Changing a minibinder against a VRR-NUC domain-containing protein

The target is a VRR-NUC domain-containing protein from Alteromonadales.

Target sequence: MASQLEDQHQIALIDWSHRQKLPTSPTVKKGAFVSDYLFHIPNGGKRGKLEAVRFKRMGVKAGVSDLFLPVPLHSFSGLWVELKAPFIDSKDKNYPSKDQREWLDKMSVAGFAVAVCYGWLEAKDIICNYLVGKA

Starting binder sequence: MVRLEPEGDYRVVRAYDPATGRVIAESPMPPEDSVSVAFDPESRIARVRTESGGKWLVKLRDV

This is the structural model for those sequences.
């Protein structure tokens, strides 16, 4: 379950994504913004037992990252971002759960770039770096 | 200099000050050994390629 602070940072990232253009490439429309492709997978939340069983039968998977940018660039097939609340004291770091680590590992081997970001500014920097595509 | 180092059940990407040898920035990543780490000091993003073929982008945080 995401914290209120984590949600605020995700909203800030999405707000930013409406103002950030994607680079010109064969795989994106001219003039597209990051928000035209970046989207959230709502995989969390509290559920009753019957609801949880239904969602699992419908294909909900534990550990799927909060955000996906389905824009292939620079030999990557896209970018998965796990967004965590920022921390002040390193003891308060909210490390990815085992399920989250397993998902990111599968995605990284499958050819996606993956990242764990603490706060929306780190996520913004990661996305911008992905878009520039250093070798 | 940037290295991927073990820390408990996971790995940490650490950047060191060449003059003092002290850690100046770091960030955790999942437990997997790397075959290469490339660091951009301006963006503070490390590109980590893992032994399993994974491709990770890791933003380093000042310590």
């Amino acid at each position: 379950m995401a914290s209120q602070l984590e949600d605020q940072h995700q909203i800030a990232l999405i707000d930013w994504s409406h103002r950030q253009k994607l680079p010109t490439s064969p795989t994106v429309k001219k003039g597209a913004f990051v928000s035209d492709y970046l989207f959230h997978i709502p995989n969390g939340g509290k559920r009753g037992k019957l609801e949880a069983v239904r969602f699992k039968r419908m294909g909900v998977k534990a550990g799927v990252s909060d955000l996906f940018l389905p824009v292939p660039l620079h030999s990557f097939s896209g970018l998965w971002v796990e967004l965590k609340a920022p921390f002040i004291d390193s003891k308060d770091k909210n490390y990815p759960s085992k399920d989250q680590r397993e998902w990111l590992d599968k995605m990284s081997v499958a050819g996606f770039a993956v990242a764990v970001c603490y706060g929306w500014l780190e996520a913004k920097d990661i996305i911008c770096n992905y878009l520039v595509g250093k070798a | 200099m940037v290295r991927l180092e073990p820390e408990g059940d996971y790995r940490v990407v650490r950047a060191y000050d060449p003059a003092t040898g002290r850690v100046i920035a770091e960030s955790p990543m999942p437990p997997e050994d790397s075959v290469s780490v490339a660091f951009d000091p301006e963006s503070r993003i490390a590109r980590v390629r893992t032994e399993s073929g994974g491709k990770w982008l890791v933003k380093l945080r000042d310590v």

Every complex here is a computed model, and every binding outcome is a prediction rather than a measurement.

Step 1. Problem: The starting binder, our parent sequence, has no dependable pose on the target, so its R47, in strand 5, has no known partner. What does R47S do? Solution: Predicted binding is about the same. Trading a long cation for a small polar group leaves the pose uncertain, and the parent stays.

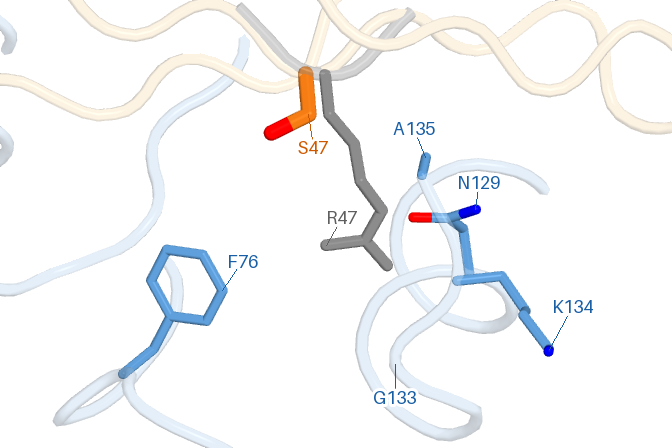
R47S near target F76, N129 and K134, with the old side chain gray, the new one orange and target residues blue. These views use one predicted model apiece and draw its polar contacts as dashes; the discussion ignores those that don't recur across predictions.

Step 2. Problem: What follows from the binder changes Y10K in strand 2, P31A in a loop and R61N in strand 6, none at a site with established contacts? Solution: The predicted effect is neutral. There is still no reliable pose, and the parent is kept.

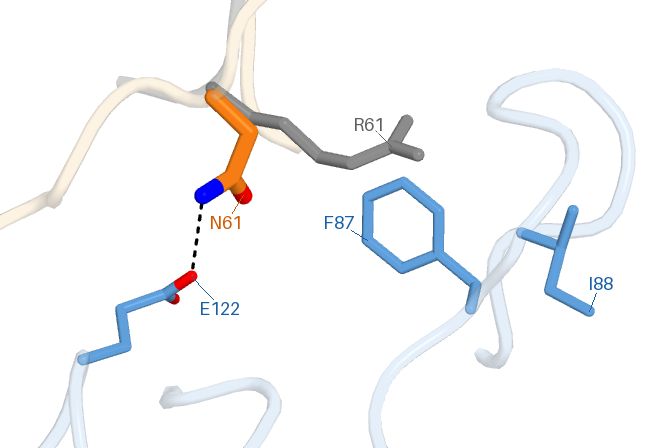
R61N with target F87, I88 and E122.

Step 3. Problem: Binder L57 and R61, both in strand 6, have no assignable partners. How do L57Q and R61K fare? Solution: They bring a predicted loss and are dropped. One makes a hydrophobic site polar and the other keeps a positive charge, but without a trustworthy pose, contacts cannot explain the result.

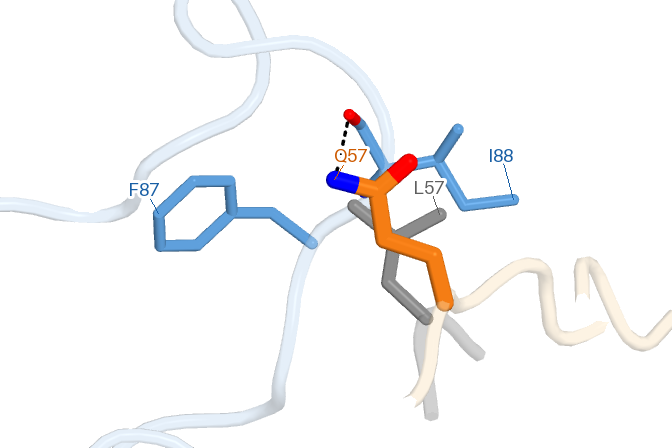
L57Q with target F87 and I88, the old binder overlaid on the new pose.

Step 4. Problem: What if three neighbors in the binder's strand 6, all without known contacts, change together through W56Y, L57A and V58I? Solution: The variant scores below the parent and is set aside. Its placement is unresolved too, so the cause is unknown.

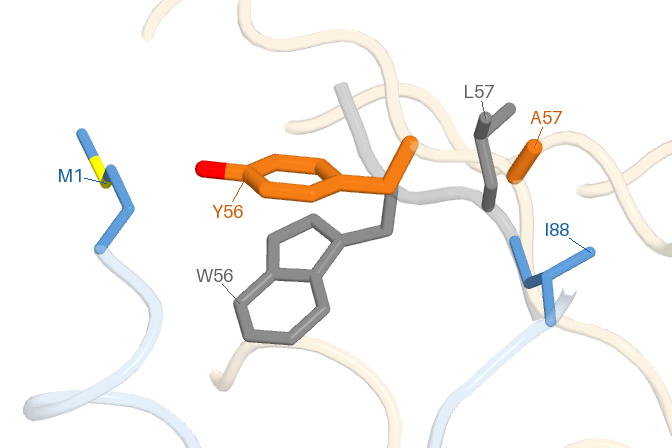
L57A and W56Y with target M1 and I88, the old binder overlaid on the new pose.

Step 5. Problem: E32M in a loop and K59G in strand 6 remove two binder charges that have no defined partners. Does it matter? Solution: Predicted binding holds roughly level. No convincing pose appears, and the parent remains.

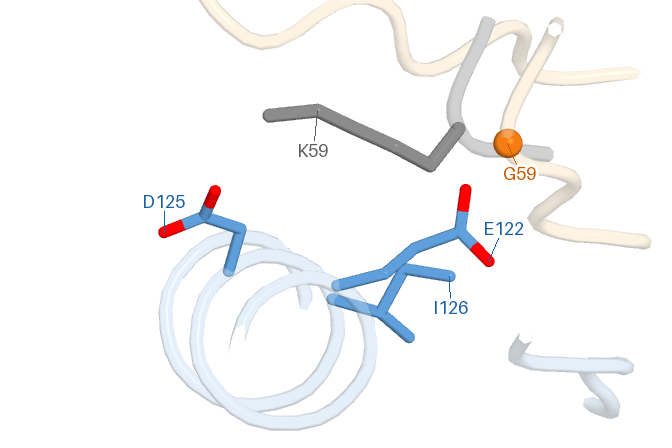
K59G with target E122, D125 and I126.

Step 6. Problem: Binder S52 lies in a loop, its contacts unknown. What does the more hydrophobic S52V do? Solution: There is no clear predicted gain or loss. The pose stays in doubt, and the change is not kept.

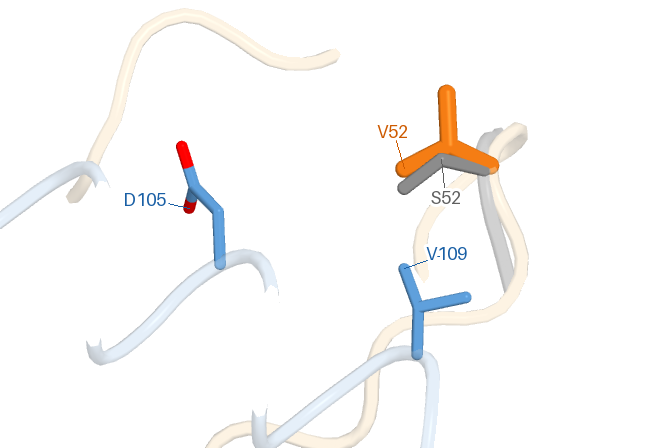
S52V with target D105 and V109.

Step 7. Problem: What comes of P28S in a loop, D40E in strand 4 and K55L in strand 6, again at binder sites with no established contacts? Solution: The predicted gain is large, and this becomes the parent sequence. The binder now takes a confident pose. Its L55 packs against target F76 and A113 and forms a backbone hydrogen bond with target V114, as neighboring strands do. Binder E40 hydrogen-bonds to target N129, while S28 grazes target K93 and Y95. Leucine plausibly suits that nonpolar patch better than lysine, but this step cannot divide the credit.

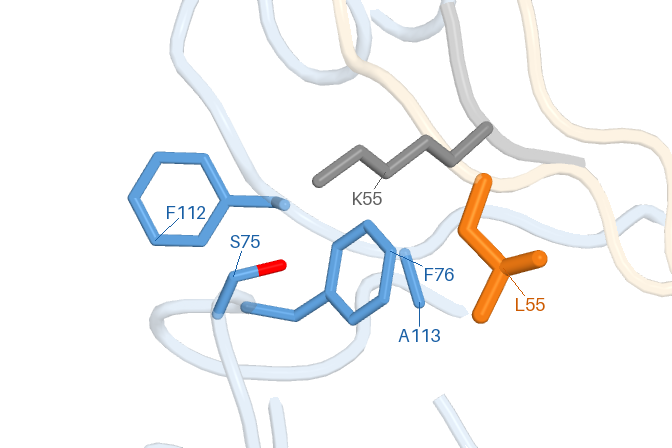
K55L with target F76, F112 and A113.

Step 8. Problem: Binder I45, in strand 5, rests on target D125, I126 and N129. Binder W56 packs against target L104, S108 and V114 and hydrogen-bonds to S108. What do I45N and W56V do? Solution: Predicted binding is weaker, so the parent stands. N45 keeps only N129 and V56 only V114, and binder P30 leaves target R101. Reduced packing is the likely cost, though either change could be responsible.

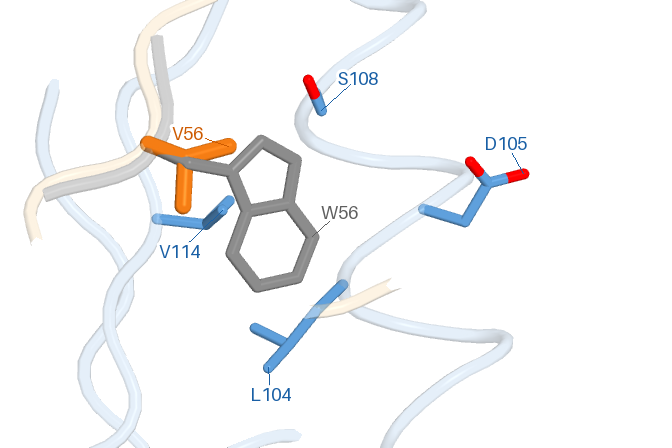
W56V with target L104, S108 and V114.

Step 9. Problem: Binder E40 bonds to target N129, L55 lies on target F76 and A113, and W56 spans target L104, S108 and V114. How do E40N, L55Y and W56F fare? Solution: The predicted effect is strongly negative, and they are discarded. The confident pose is gone. Tyrosine may fit poorly at 55, and phenylalanine lacks tryptophan's hydrogen-bonding NH, but no change is tested alone here.

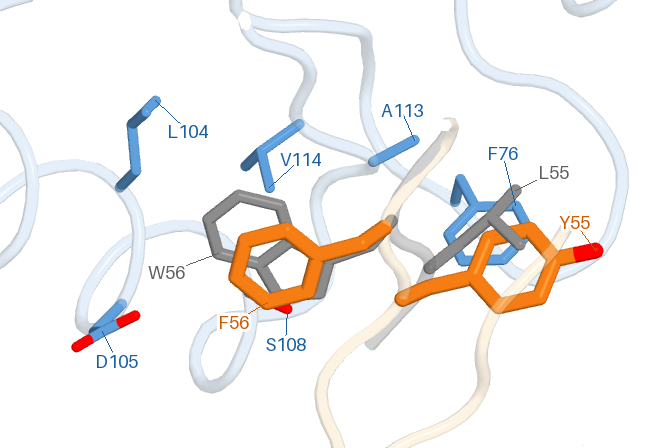
L55Y and W56F with target F76, L104, S108 and V114.

Step 10. Problem: Binder G54, in strand 6, just brushes target F76, S108 and F112. What happens with G54L? Solution: It scores far below the parent and is rejected. No reliable pose survives. Glycine probably permits a close approach or a backbone shape that a side chain would disturb.

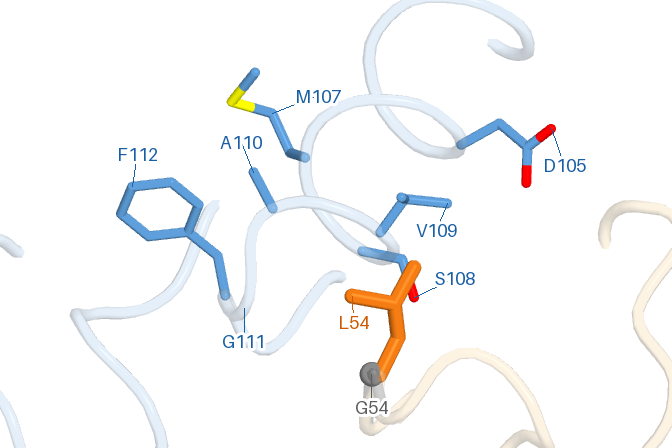
G54L with target D105, S108, V109 and F112, the variant overlaid on the parent's pose.

Step 11. Problem: Binder P31, in a loop, has no persistent target contact, while R61 packs against target F87. What do P31N and R61W do? Solution: They give a predicted loss and are not adopted. N31 also has no steady partner, and W61 still meets F87, so the contacts do not explain the drop.

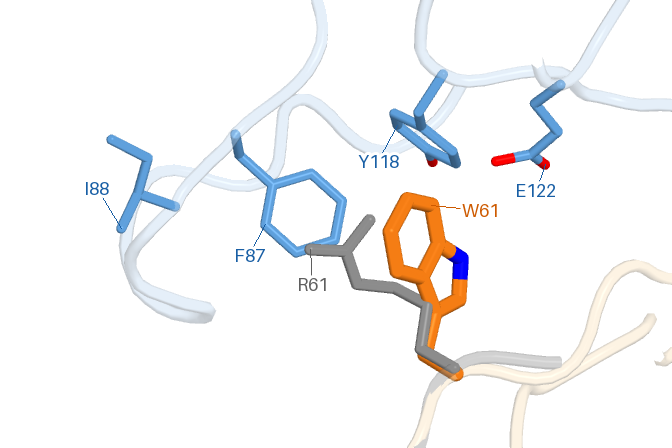
R61W with target F87, Y118 and E122.

Step 12. Problem: Binder L55 touches target F76 and A113, and W56 touches target L104, S108 and V114. What if both become tyrosine, through L55Y and W56Y? Solution: Predicted binding is much weaker, and the parent is retained. The pose becomes uncertain, as in step 9, this time with E40 intact. That points to the pair at 55 and 56 without separating them.

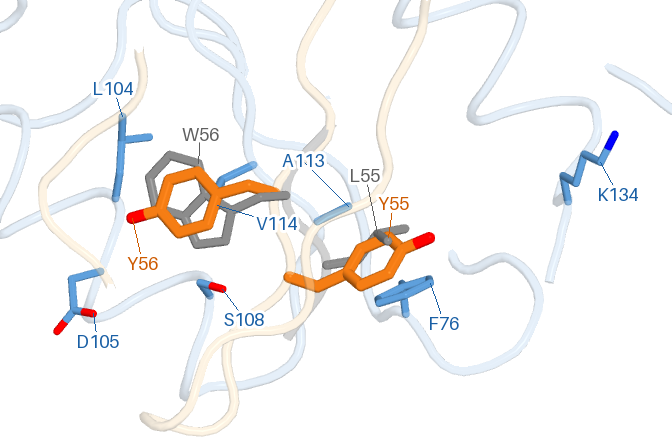
L55Y and W56Y with target F76, L104, S108 and A113.

Step 13. Problem: Binder P30, in a loop, rests on target R101. Binder L57 packs against target I126 and Y130 and shares a backbone hydrogen bond with target V114. What do P30I and L57I bring? Solution: A predicted gain makes this the new parent. I57 preserves leucine's contacts. I30 has no steady partner, but binder M29 now packs on target P96 and R101. Binder E32 no longer sits near the like-charged target D105, and binder R49 stops packing on target F76. A rearranged loop may help, as may isoleucine's preference for strands.

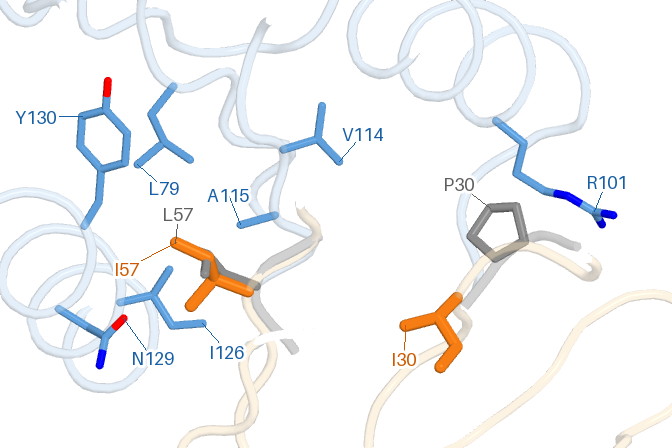
L57I and P30I with target R101, V114, I126 and Y130.

Step 14. Problem: Binder L55 packs on target F76 and A113 and pairs with the backbone of target V114. What does L55K, restoring the starting residue, do? Solution: The predicted loss is large, and leucine stays. This change alone abolishes the confident pose, probably because a charge is costly on the nonpolar patch. That suggests K55L was important in step 7.

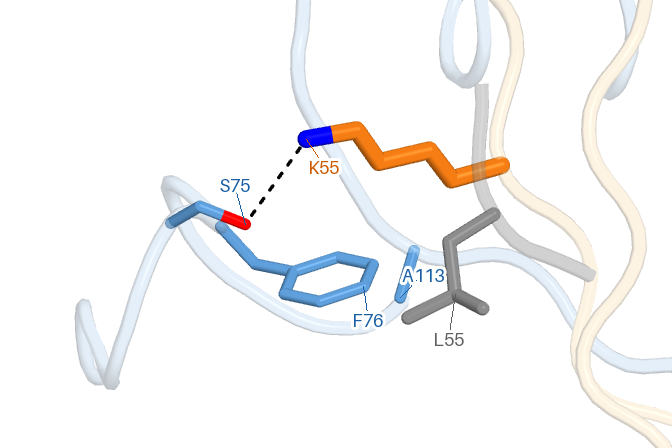
L55K with target S75, F76 and A113.

Step 15. Problem: Binder D9, in a loop, forms a salt bridge with target R101, and G54 lightly touches target F76 and S108. How do D9P and G54A fare? Solution: The variant scores well below the parent, a large drop, and is discarded. P9 has no lasting contact, although binder Y10 now packs on and hydrogen-bonds to R101. A54 presses against S108. The lost salt bridge, crowding at 54, or both could be responsible.

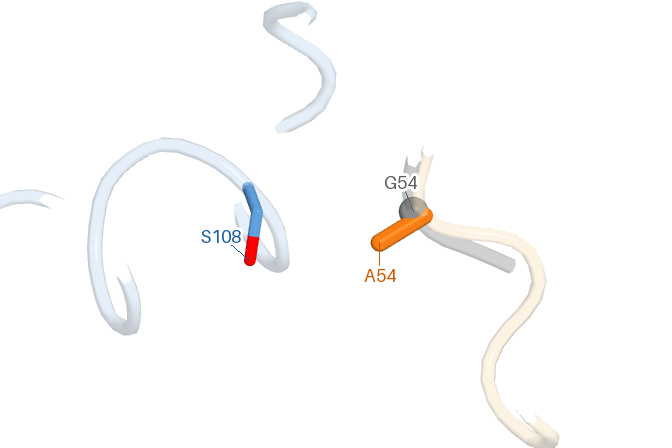
G54A with target S108.

Step 16. Problem: Binder E40 hydrogen-bonds to target N129. In strand 5, binder R47 bonds to target N129 and the backbones of N129 and K134, and packs on G133, while binder R49 bonds to the target's A135 backbone. What follows from E40K, R47K and R49L? Solution: The predicted effect is sharply negative, so the parent continues. K40 has no steady contact, and L49 merely skims target F76. K47 packs on K134 and keeps the other hydrogen bonds, except that to the N129 backbone. Thinning this polar network probably accounts for the loss.

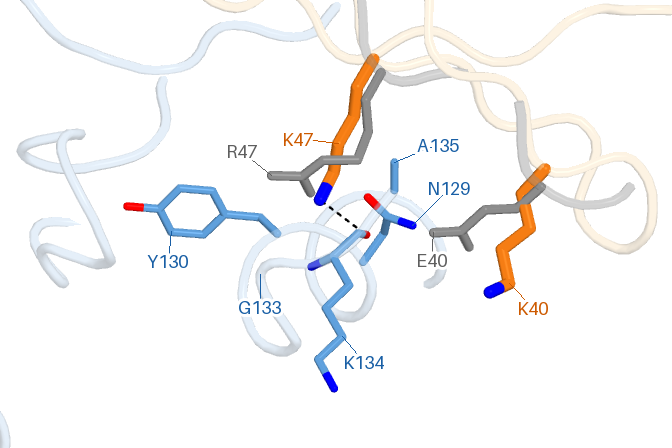
R47K and E40K with target N129, G133, K134 and A135.

Step 17. Problem: Binder R47 bonds to target N129 and K134, and L55 covers target F76 and A113. What do R47Y and L55A do? Solution: Predicted binding is weaker, and neither is kept. Y47 retains the hydrogen bonds and packs on target N129, K134 and A135. A55 keeps F76 and the backbone bond to target V114 but loses A113. Binder I57 picks up A113 and E40 meets K134, yet W56 loses target S108. Alanine may underfill the patch, though tyrosine's share is unknown.

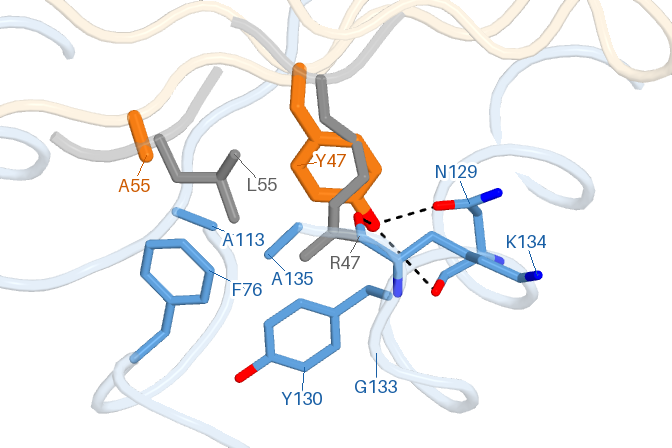
R47Y and L55A with target F76, A113, N129 and K134.

Step 18. Problem: Binder V58, in strand 6, makes only glancing contact with target I126. What is the effect of V58A? Solution: It scores above the parent and replaces it. A58 also just grazes I126, but binder S28 now packs on target V116 and hydrogen-bonds to its backbone. Meanwhile binder I45 leaves I126, and R61 nears the like-charged target K93. The benefit seems indirect, perhaps from the smaller side chain letting the binder settle differently.

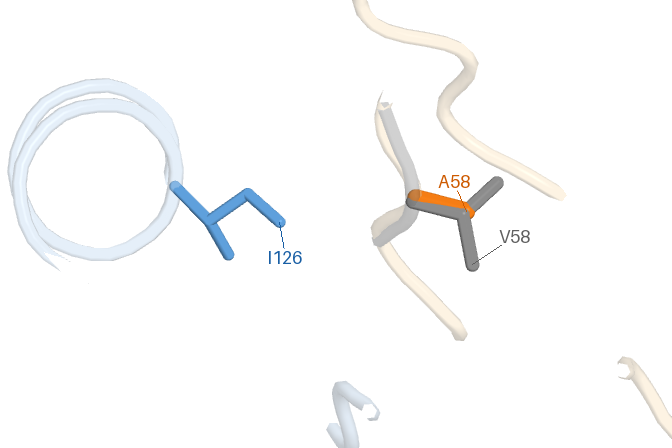
V58A with target I126.

Step 19. Problem: Binder L55 still sits on target F76 and A113, bonded to the backbone of target V114. What does L55W do? Solution: It brings a large predicted loss and is rejected. W55 keeps F76 and the backbone bond but loses A113. Binder I45 and I57 gain packing on target I126 and A113 respectively, while binder S28 and W56 lose theirs on target V116 and S108. The bulky ring probably shifts its neighbors. With lysine, tyrosine and alanine also appearing in losing variants, this site seems to prefer a medium-sized aliphatic group.

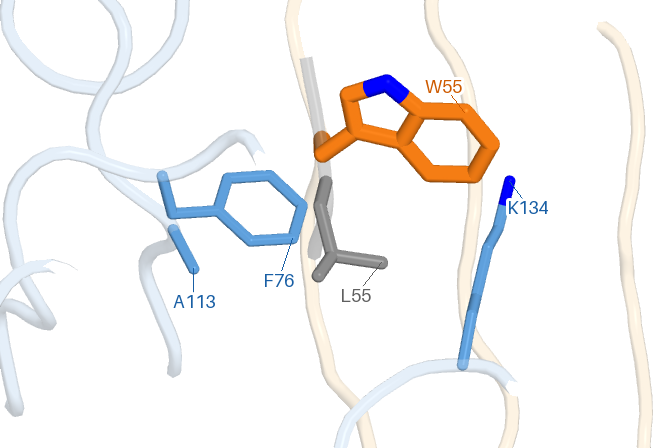
L55W with target F76, A113 and K134.

The best design comes from step 18 and carries P28S, P30I, D40E, K55L, L57I and V58A. Its modeled interface is confident, and its predicted binding is far stronger than that of the start.

Final binder sequence: MVRLEPEGDYRVVRAYDPATGRVIAESSMIPEDSVSVAFEPESRIARVRTESGGLWIAKLRDV

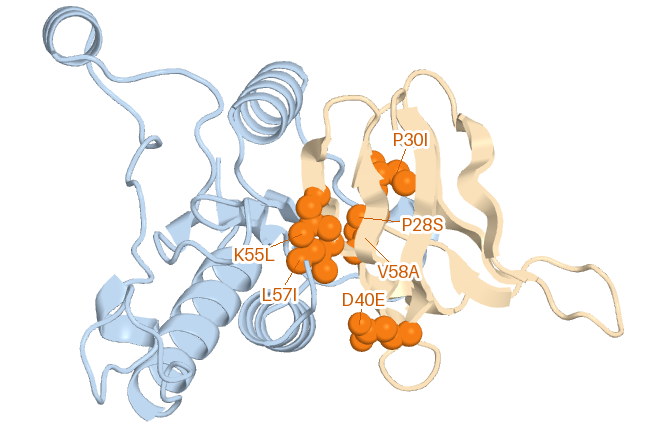
The whole final complex, with the target pale blue, the binder pale orange and side chains that differ from the start as orange spheres.

What does this target want? The predictions favor a binder strand that pairs with the backbone of target V114 through positions 55 and 57. The best support is for leucine at 55, against target F76 and A113, and glycine at 54. Tryptophan at 56 covers target L104, S108 and V114, though it is never changed alone. An aliphatic residue at 57 meets target I126 and Y130, and alanine is preferred to valine at 58.

Around that strand, the favored design has hydrogen-bonding side chains: binder E40, R47 and R49 engage target N129 and the backbone of K134 and A135, and S28 reaches target V116. Binder Y10, M29 and I45 pack on target Y95, P96 and N129 respectively. Salt bridges join binder D9 to target R101, K59 to target D125, and R61, which also rests on target F87 and Y118, to target E122. Their individual worth is not established.

The predictions argue against bulk at 54 and against lysine or a large ring at 55. Less certainly, they disfavor shrinking 55 or 56, giving up the salt bridge at 9, or thinning the hydrogen bonds around target N129.